Substitutions in a nanobody against an Alteromonadales orphan protein

An asparagine sits at the centre of this helical site on an orphan protein from Alteromonadales, with acidic residues and a patch of leucines around it. The binder is a nanobody whose three loops, CDR1, CDR2 and CDR3, all meet the site.

Target sequence: MCVLSIIQSEVVDDTNIELLQDKLNHYLCYILDGQLEKEEPHKYALPKRIELIIGHTQTDTLTNFLEQLVPILSSENISFVLKTE

Starting nanobody: DVQLVESGGGLVQPGGSLRLSCAASGRTSGVRVMGWFRQAPGKEREFIGAIWLRNGITYYAVSEKGRFTISRDNSKNTLYLQMNSLRPEDTAVYYCAASRLLLIPDREEKYDYWGQGTLVTVSS

Here is the predicted structure of the unmutated complex.
Amino acid sequence: MCVLSIIQSEVVDDTNIELLQDKLNHYLCYILDGQLEKEEPHKYALPKRIELIIGHTQTDTLTNFLEQLVPILSSENISFVLKTE
Amino acid sequence: DVQLVESGGGLVQPGGSLRLSCAASGRTSGVRVMGWFRQAPGKEREFIGAIWLRNGITYYAVSEKGRFTISRDNSKNTLYLQMNSLRPEDTAVYYCAASRLLLIPDREEKYDYWGQGTLVTVSS
Repeated sequence: MCVLSIIQSEVVDDTNIELLQDKLNHYLCYILDGQLEKEEPHKYALPKRIELIIGHTQTDTLTNFLEQLVPILSSENISFVLKTE
Repeated sequence: DVQLVESGGGLVQPGGSLRLSCAASGRTSGVRVMGWFRQAPGKEREFIGAIWLRNGITYYAVSEKGRFTISRDNSKNTLYLQMNSLRPEDTAVYYCAASRLLLIPDREEKYDYWGQGTLVTVSS
């Protein structure tokens, strides 16, 4: 399993959701645009998973975003897990 | 390089319907999201909705209230915007946009390619 972990220490709300989106886009570009395949071909051949690690209660903003995110990632064969500390 | 050309704009009466088209050409293989925006006179450009090209999932601005539908043809080279129950406040230039990013539905600065726009006027 090729796992990419994102640590989100701040509470996610409407004022900062775009920063999380930008971070996720950077990881997704790495996975999908050839860089992972070039740099780590053995990991590229494995199933891919993104893990979001939060230290705070899940807000409505984050919940709504994740409900939209998961089907999009699934269509690219990328699984997603939310983890709490 | 991706080129986008909108069409289908025009004059329509309140309560009417209109379907806009956006033809995409060029190096489209890296495009992952296409979207529609609009800009009314004197206002900032406003997000309408987007579609993820691989899976066909759509996402709409909260303000649209189900009057607009985004779709595409089977070739994935033409994007559509079906607009129903049109109102005078829908008068705007409508823009097609495309992005290589997956997670950008309402942020215009994340769209890499833009069409020239097509004018929609809703008036009696």

Residues are numbered sequentially along each chain, without an antibody numbering scheme. Every structure is computed, and every effect comes from comparing predicted interfaces rather than from measurement.

1. Lys110Asn, in CDR3, is predicted to destabilize the complex relative to the starting design. The lysine forms a salt bridge with target Asp22, whereas the variant cannot be placed reliably on the target. A shorter, neutral asparagine probably cannot replace that charge pairing.

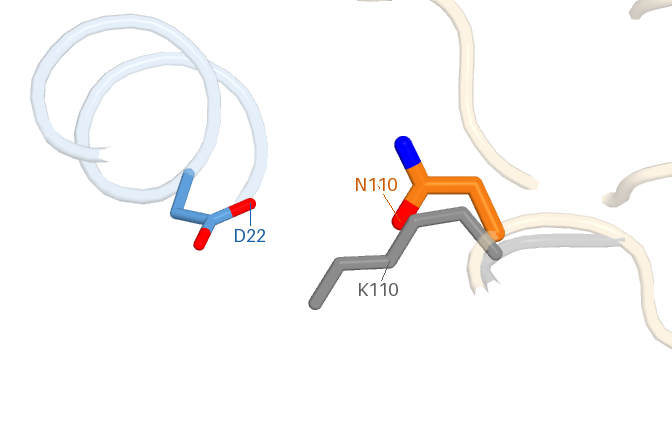
Lys110Asn is laid onto the earlier design's pose beside target Asp22, with the old side chain gray, the new one orange and the target residue blue. Dashes in these pictures mark polar contacts in a single prediction; the text counts only contacts that most of the models share.

2. Arg107Ser, also in CDR3, is predicted to destabilize the complex. Arginine lies against target Glu18, hydrogen-bonds to its backbone and forms salt bridges with both Glu18 and Asp22. With serine the binding arrangement is uncertain, plausibly because both reach and positive charge are gone.

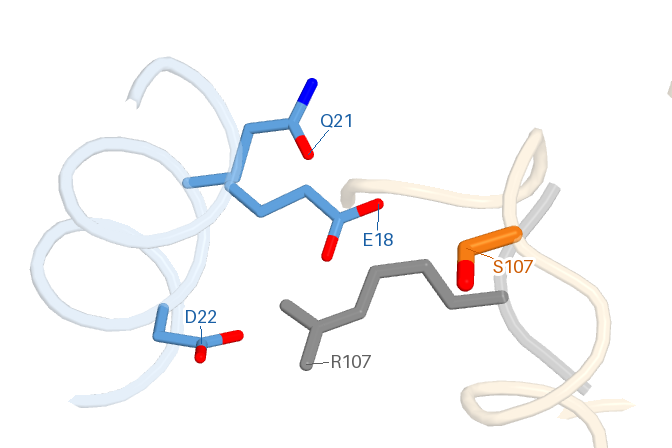
Arg107Ser is shown with target Glu18, Gln21 and Asp22.

3. For Leu101Gln, the prediction is a less stable complex. This CDR3 leucine rests against target Asn25, and no dependable placement emerges with glutamine. Although Asn25 is polar, it may be better served here by a nonpolar surface than by another amide.

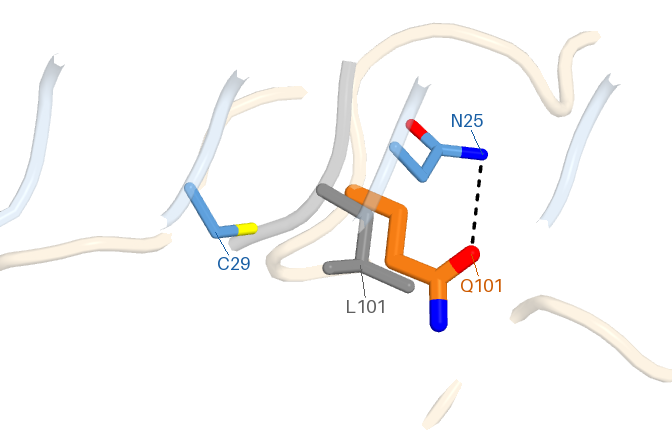
Leu101Gln appears beside target Asn25 and Cys29.

4. Leu103His is predicted to destabilize the complex greatly. From CDR3, the leucine nestles among target Leu24, Asn25, Leu28 and Leu69, while its backbone hydrogen-bonds to Asn25. The variant has no reliable docked structure, suggesting that a rigid, polar ring fits this mostly hydrophobic patch poorly.

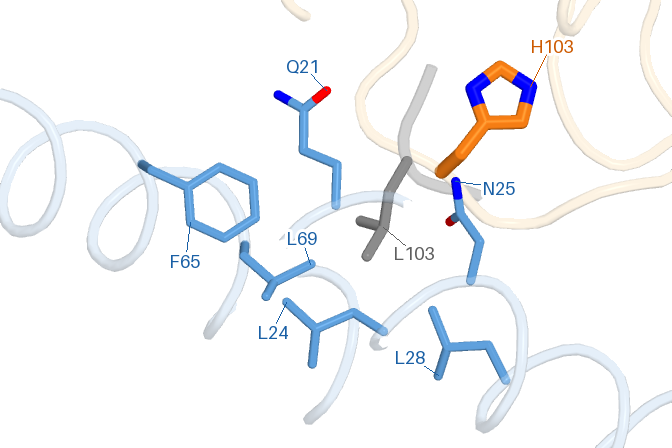
Leu103His is shown among target Gln21, Leu24, Asn25, Leu28, Phe65 and Leu69.

5. Asn55Ala, in CDR2, is predicted to stabilize the complex and gives the best design so far. Asparagine touches and hydrogen-bonds to target Ser75, which alanine only grazes, and binder Arg54 also stops packing against target Glu76. These losses do not explain the gain, although exposed hydrogen bonds often contribute little because water competes for them.

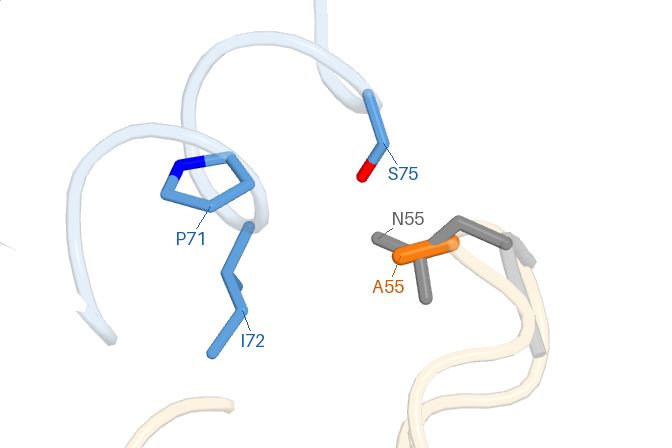
Asn55Ala appears with target Pro71, Ile72 and Ser75.

6. Arg32Glu, in CDR1, brings a large predicted destabilization. The binder's arginine leans on target Leu32, hydrogen-bonds to its backbone and forms a salt bridge with target Asp33. Glutamate leaves the nanobody's position unresolved, probably because it turns attraction to Asp33 into repulsion.

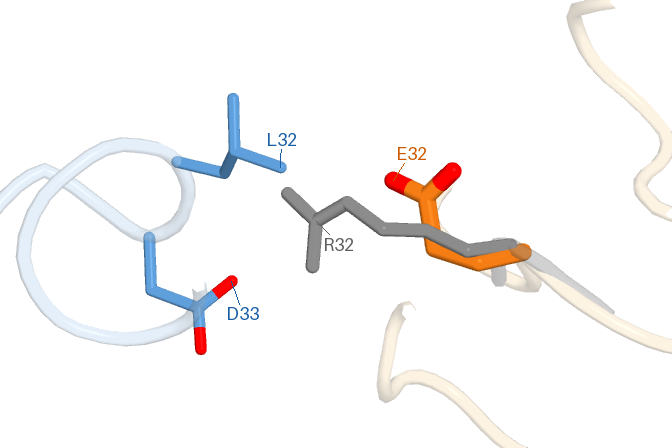
Binder substitution Arg32Glu is shown with target Leu32 and Asp33.

7. Leu102Trp, in CDR3, is predicted to destabilize the complex. Leucine contacts target Leu28 and Ile72. Tryptophan keeps Leu28, trades Ile72 for Leu32 and Glu76, and makes a backbone hydrogen bond to target Asn25. The large ring may fit less comfortably between the helices despite its wider reach.

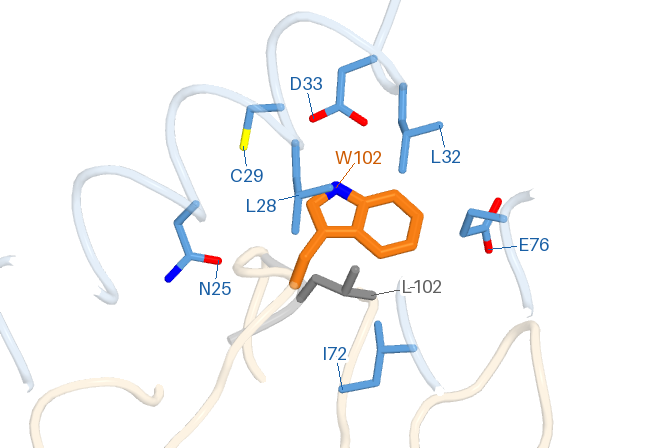
Leu102Trp is drawn with target residues including Asn25, Leu28, Leu32, Ile72 and Glu76.

8. With Leu102Pro, the complex is again predicted to lose stability. Proline retains target Leu28 but touches Leu32 instead of Ile72. Its short ring may span the hydrophobic patch less well, and it also constrains the loop's backbone.

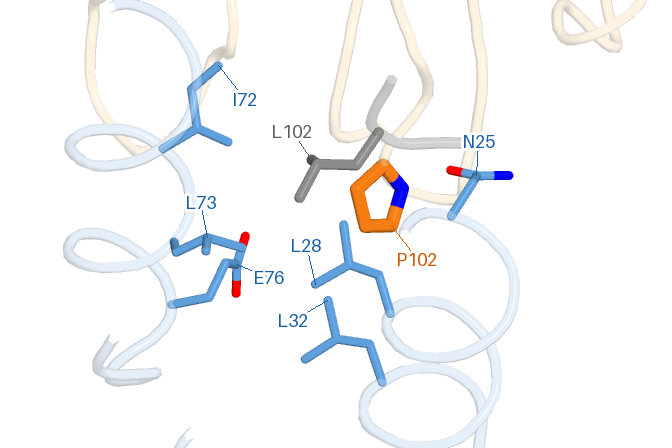
Leu102Pro is drawn with target residues including Leu28, Leu32 and Ile72.

9. Tyr59Thr, in CDR2, is predicted to stabilize the complex greatly and joins Ala55 in the best design so far. Tyrosine only brushes target Gln68, and threonine has no consistent target partner. Elsewhere, binder Arg54 and Leu102 gain packing against target Glu76, and binder Leu103 against target Gln21. Binder Leu102 leaves target Ile72, while binder Arg107 loses its packing against target Glu18 and its salt bridge to Asp22. Removing the bulky ring may let the nanobody settle differently, but these mixed changes do not explain so large a gain.

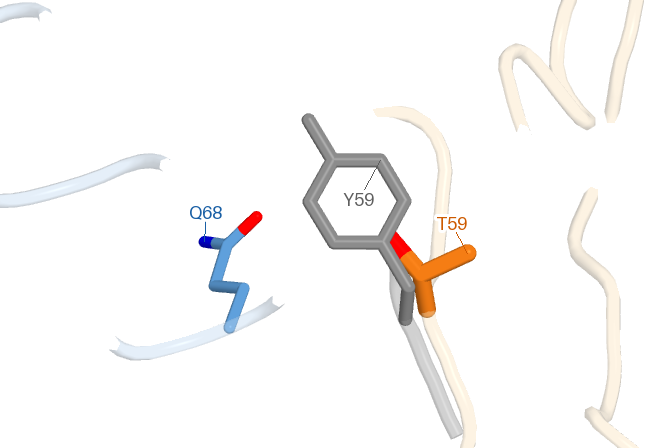
Tyr59Thr appears with target Gln68.

10. Leu101Thr is predicted to destabilize the complex. Both side chains contact target Asn25, and binder Leu102 even regains target Ile72, so the contacts offer no clear cause. Taken with the glutamine result, this suggests that position 101 prefers leucine's nonpolar surface.

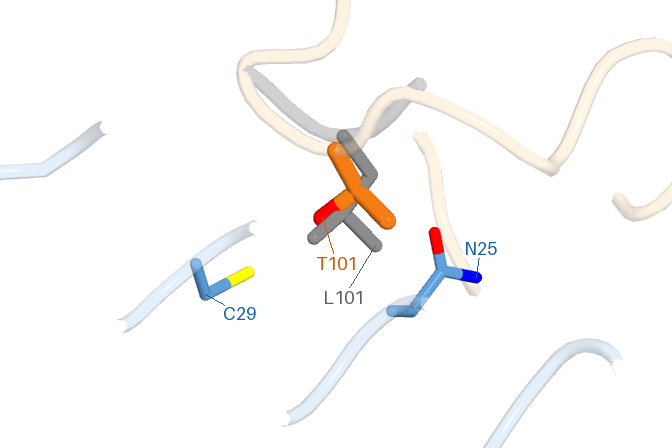
Leu101Thr is shown beside target Asn25 and Cys29.

11. Trp52Arg, in CDR2, makes the predicted complex much less stable. Either residue touches target Ile72, which binder Leu102 and Leu103 now also reach. However, packing is lost between binder Arg54 and target Glu76, and between binder Ile104 and target Gln21. A broad aromatic face probably covers the hydrophobic Ile72 better than a flexible, charged chain does.

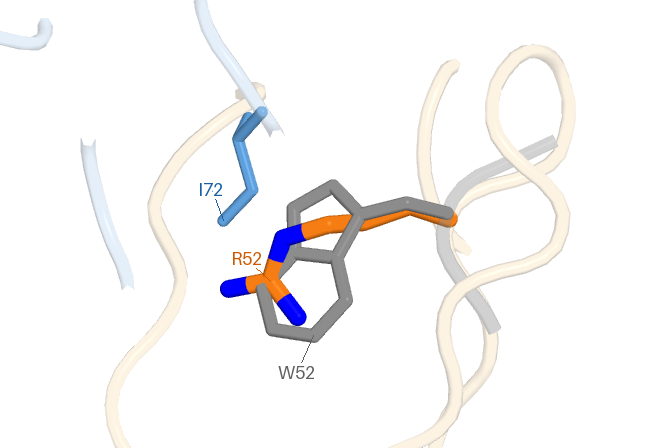
Trp52Arg appears next to target Ile72.

12. Leu103His, now made alongside Ala55 and Thr59, is again predicted to destabilize the complex severely. Here the leucine touches target Gln21 in addition to its earlier partners, and histidine once more yields no trustworthy arrangement. The same result in two backgrounds points to a local need for hydrophobic packing.

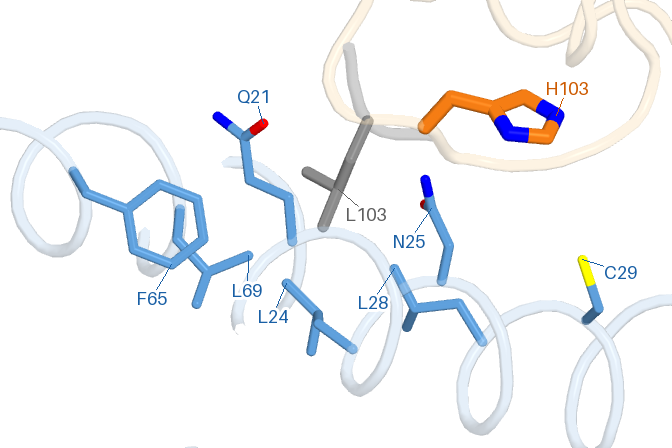
Leu103His is drawn among target Gln21, Leu24, Asn25, Leu28, Cys29, Phe65 and Leu69.

13. For Arg107Leu, a large destabilization is predicted. Arginine's salt bridge with target Glu18 gives way to simple packing against the same residue. Since neither polar serine nor nonpolar leucine matches arginine, positive charge is likely what suits this acidic stretch.

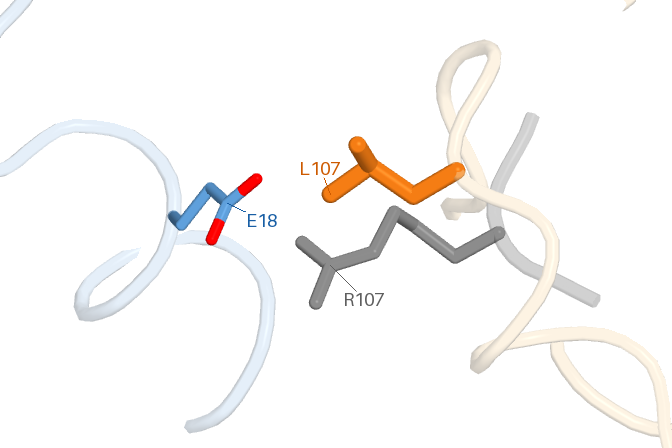
Arg107Leu is shown with target Glu18.

14. Ile104Gly, in CDR3, is predicted to stabilize the complex and is carried into the best design so far. Isoleucine lies against target Glu18 and Gln21, whereas glycine scarcely reaches Gln21. Binder Arg107 now packs against Glu18 and hydrogen-bonds both to that residue's backbone and to Gln21. Removing the side chain may give the arginine room, or let the loop bend more favorably.

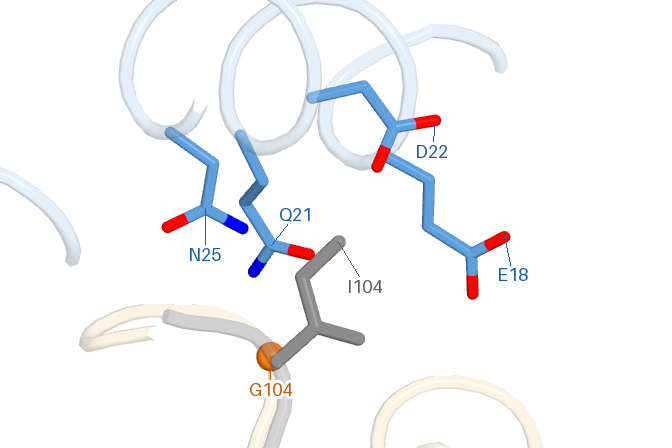
Ile104Gly appears with target Glu18, Gln21, Asp22 and Asn25.

15. Ile57Leu, in CDR2, leaves predicted stability essentially unchanged and is not kept. Both isomers rest on target Pro71, which seems indifferent to where the side chain branches.

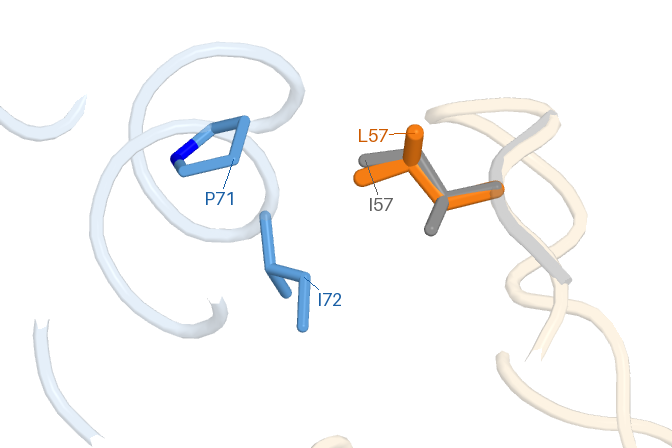
Ile57Leu is shown beside target Pro71 and Ile72.

16. Leu102Phe is predicted to destabilize the complex. Leucine here contacts target Leu28, and phenylalanine adds Leu32, Ile72, Glu76 and a backbone hydrogen bond to Asn25. However, binder Leu103 exchanges target Leu28 for Phe65, and binder Arg32 and Arg107 lose their hydrogen bonds to the target backbone. Together with tryptophan and proline, this suggests that leucine's shape matters more than added contact.

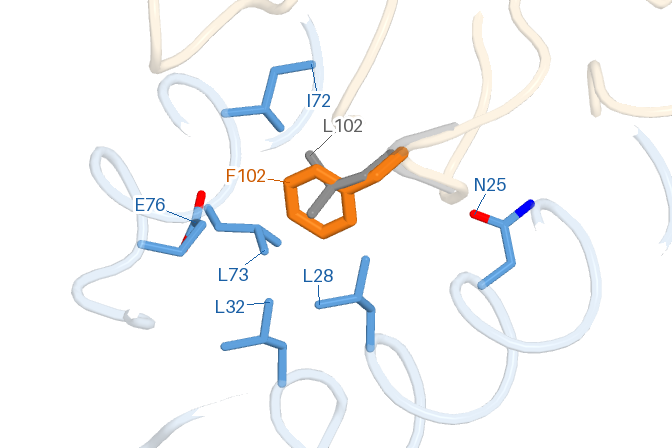
Leu102Phe is drawn with target Asn25, Leu28, Leu32, Ile72, Leu73 and Glu76.

The best design overall is design 14, combining Asn55Ala, Tyr59Thr and Ile104Gly. Its interface is modelled with confidence, and its complex is predicted to be far more stable than the starting one.

Its sequence: DVQLVESGGGLVQPGGSLRLSCAASGRTSGVRVMGWFRQAPGKEREFIGAIWLRAGITTYAVSEKGRFTISRDNSKNTLYLQMNSLRPEDTAVYYCAASRLLLGPDREEKYDYWGQGTLVTVSS

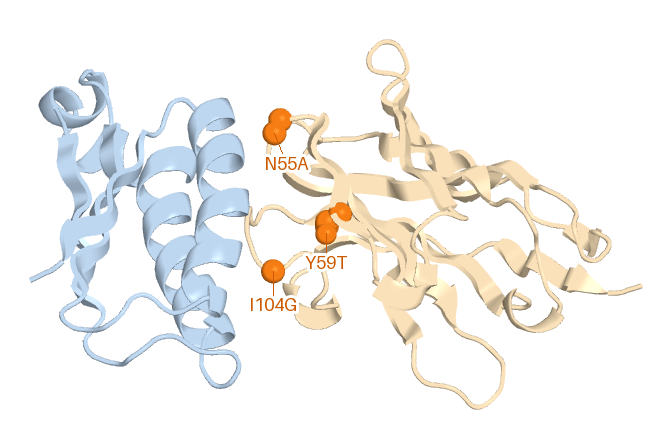
The whole final complex shows the target in pale blue and the nanobody in pale orange, with side chains that differ from the start as orange spheres.

For this target, the predictions favor a hydrophobic centre flanked by positive charge. Binder leucines at 101, 102 and 103 cover target Asn25 and the neighboring leucines, with the backbone of Leu103 hydrogen-bonding to Asn25. The binder's aromatic Trp52 covers target Ile72, and either isoleucine or leucine serves at 57. Around these, binder Arg32 pairs with target Asp33, Arg107 with target Glu18 and Asp22, and Lys110 with target Asp22.

Smaller residues are favored at binder positions 55, 59 and 104, even though they make little direct contact. The substitutions to avoid are those that remove or reverse the positive charges at 32, 107 and 110, put polar residues at 101 or 103, replace Trp52 with arginine, or bring an aromatic ring or proline to 102.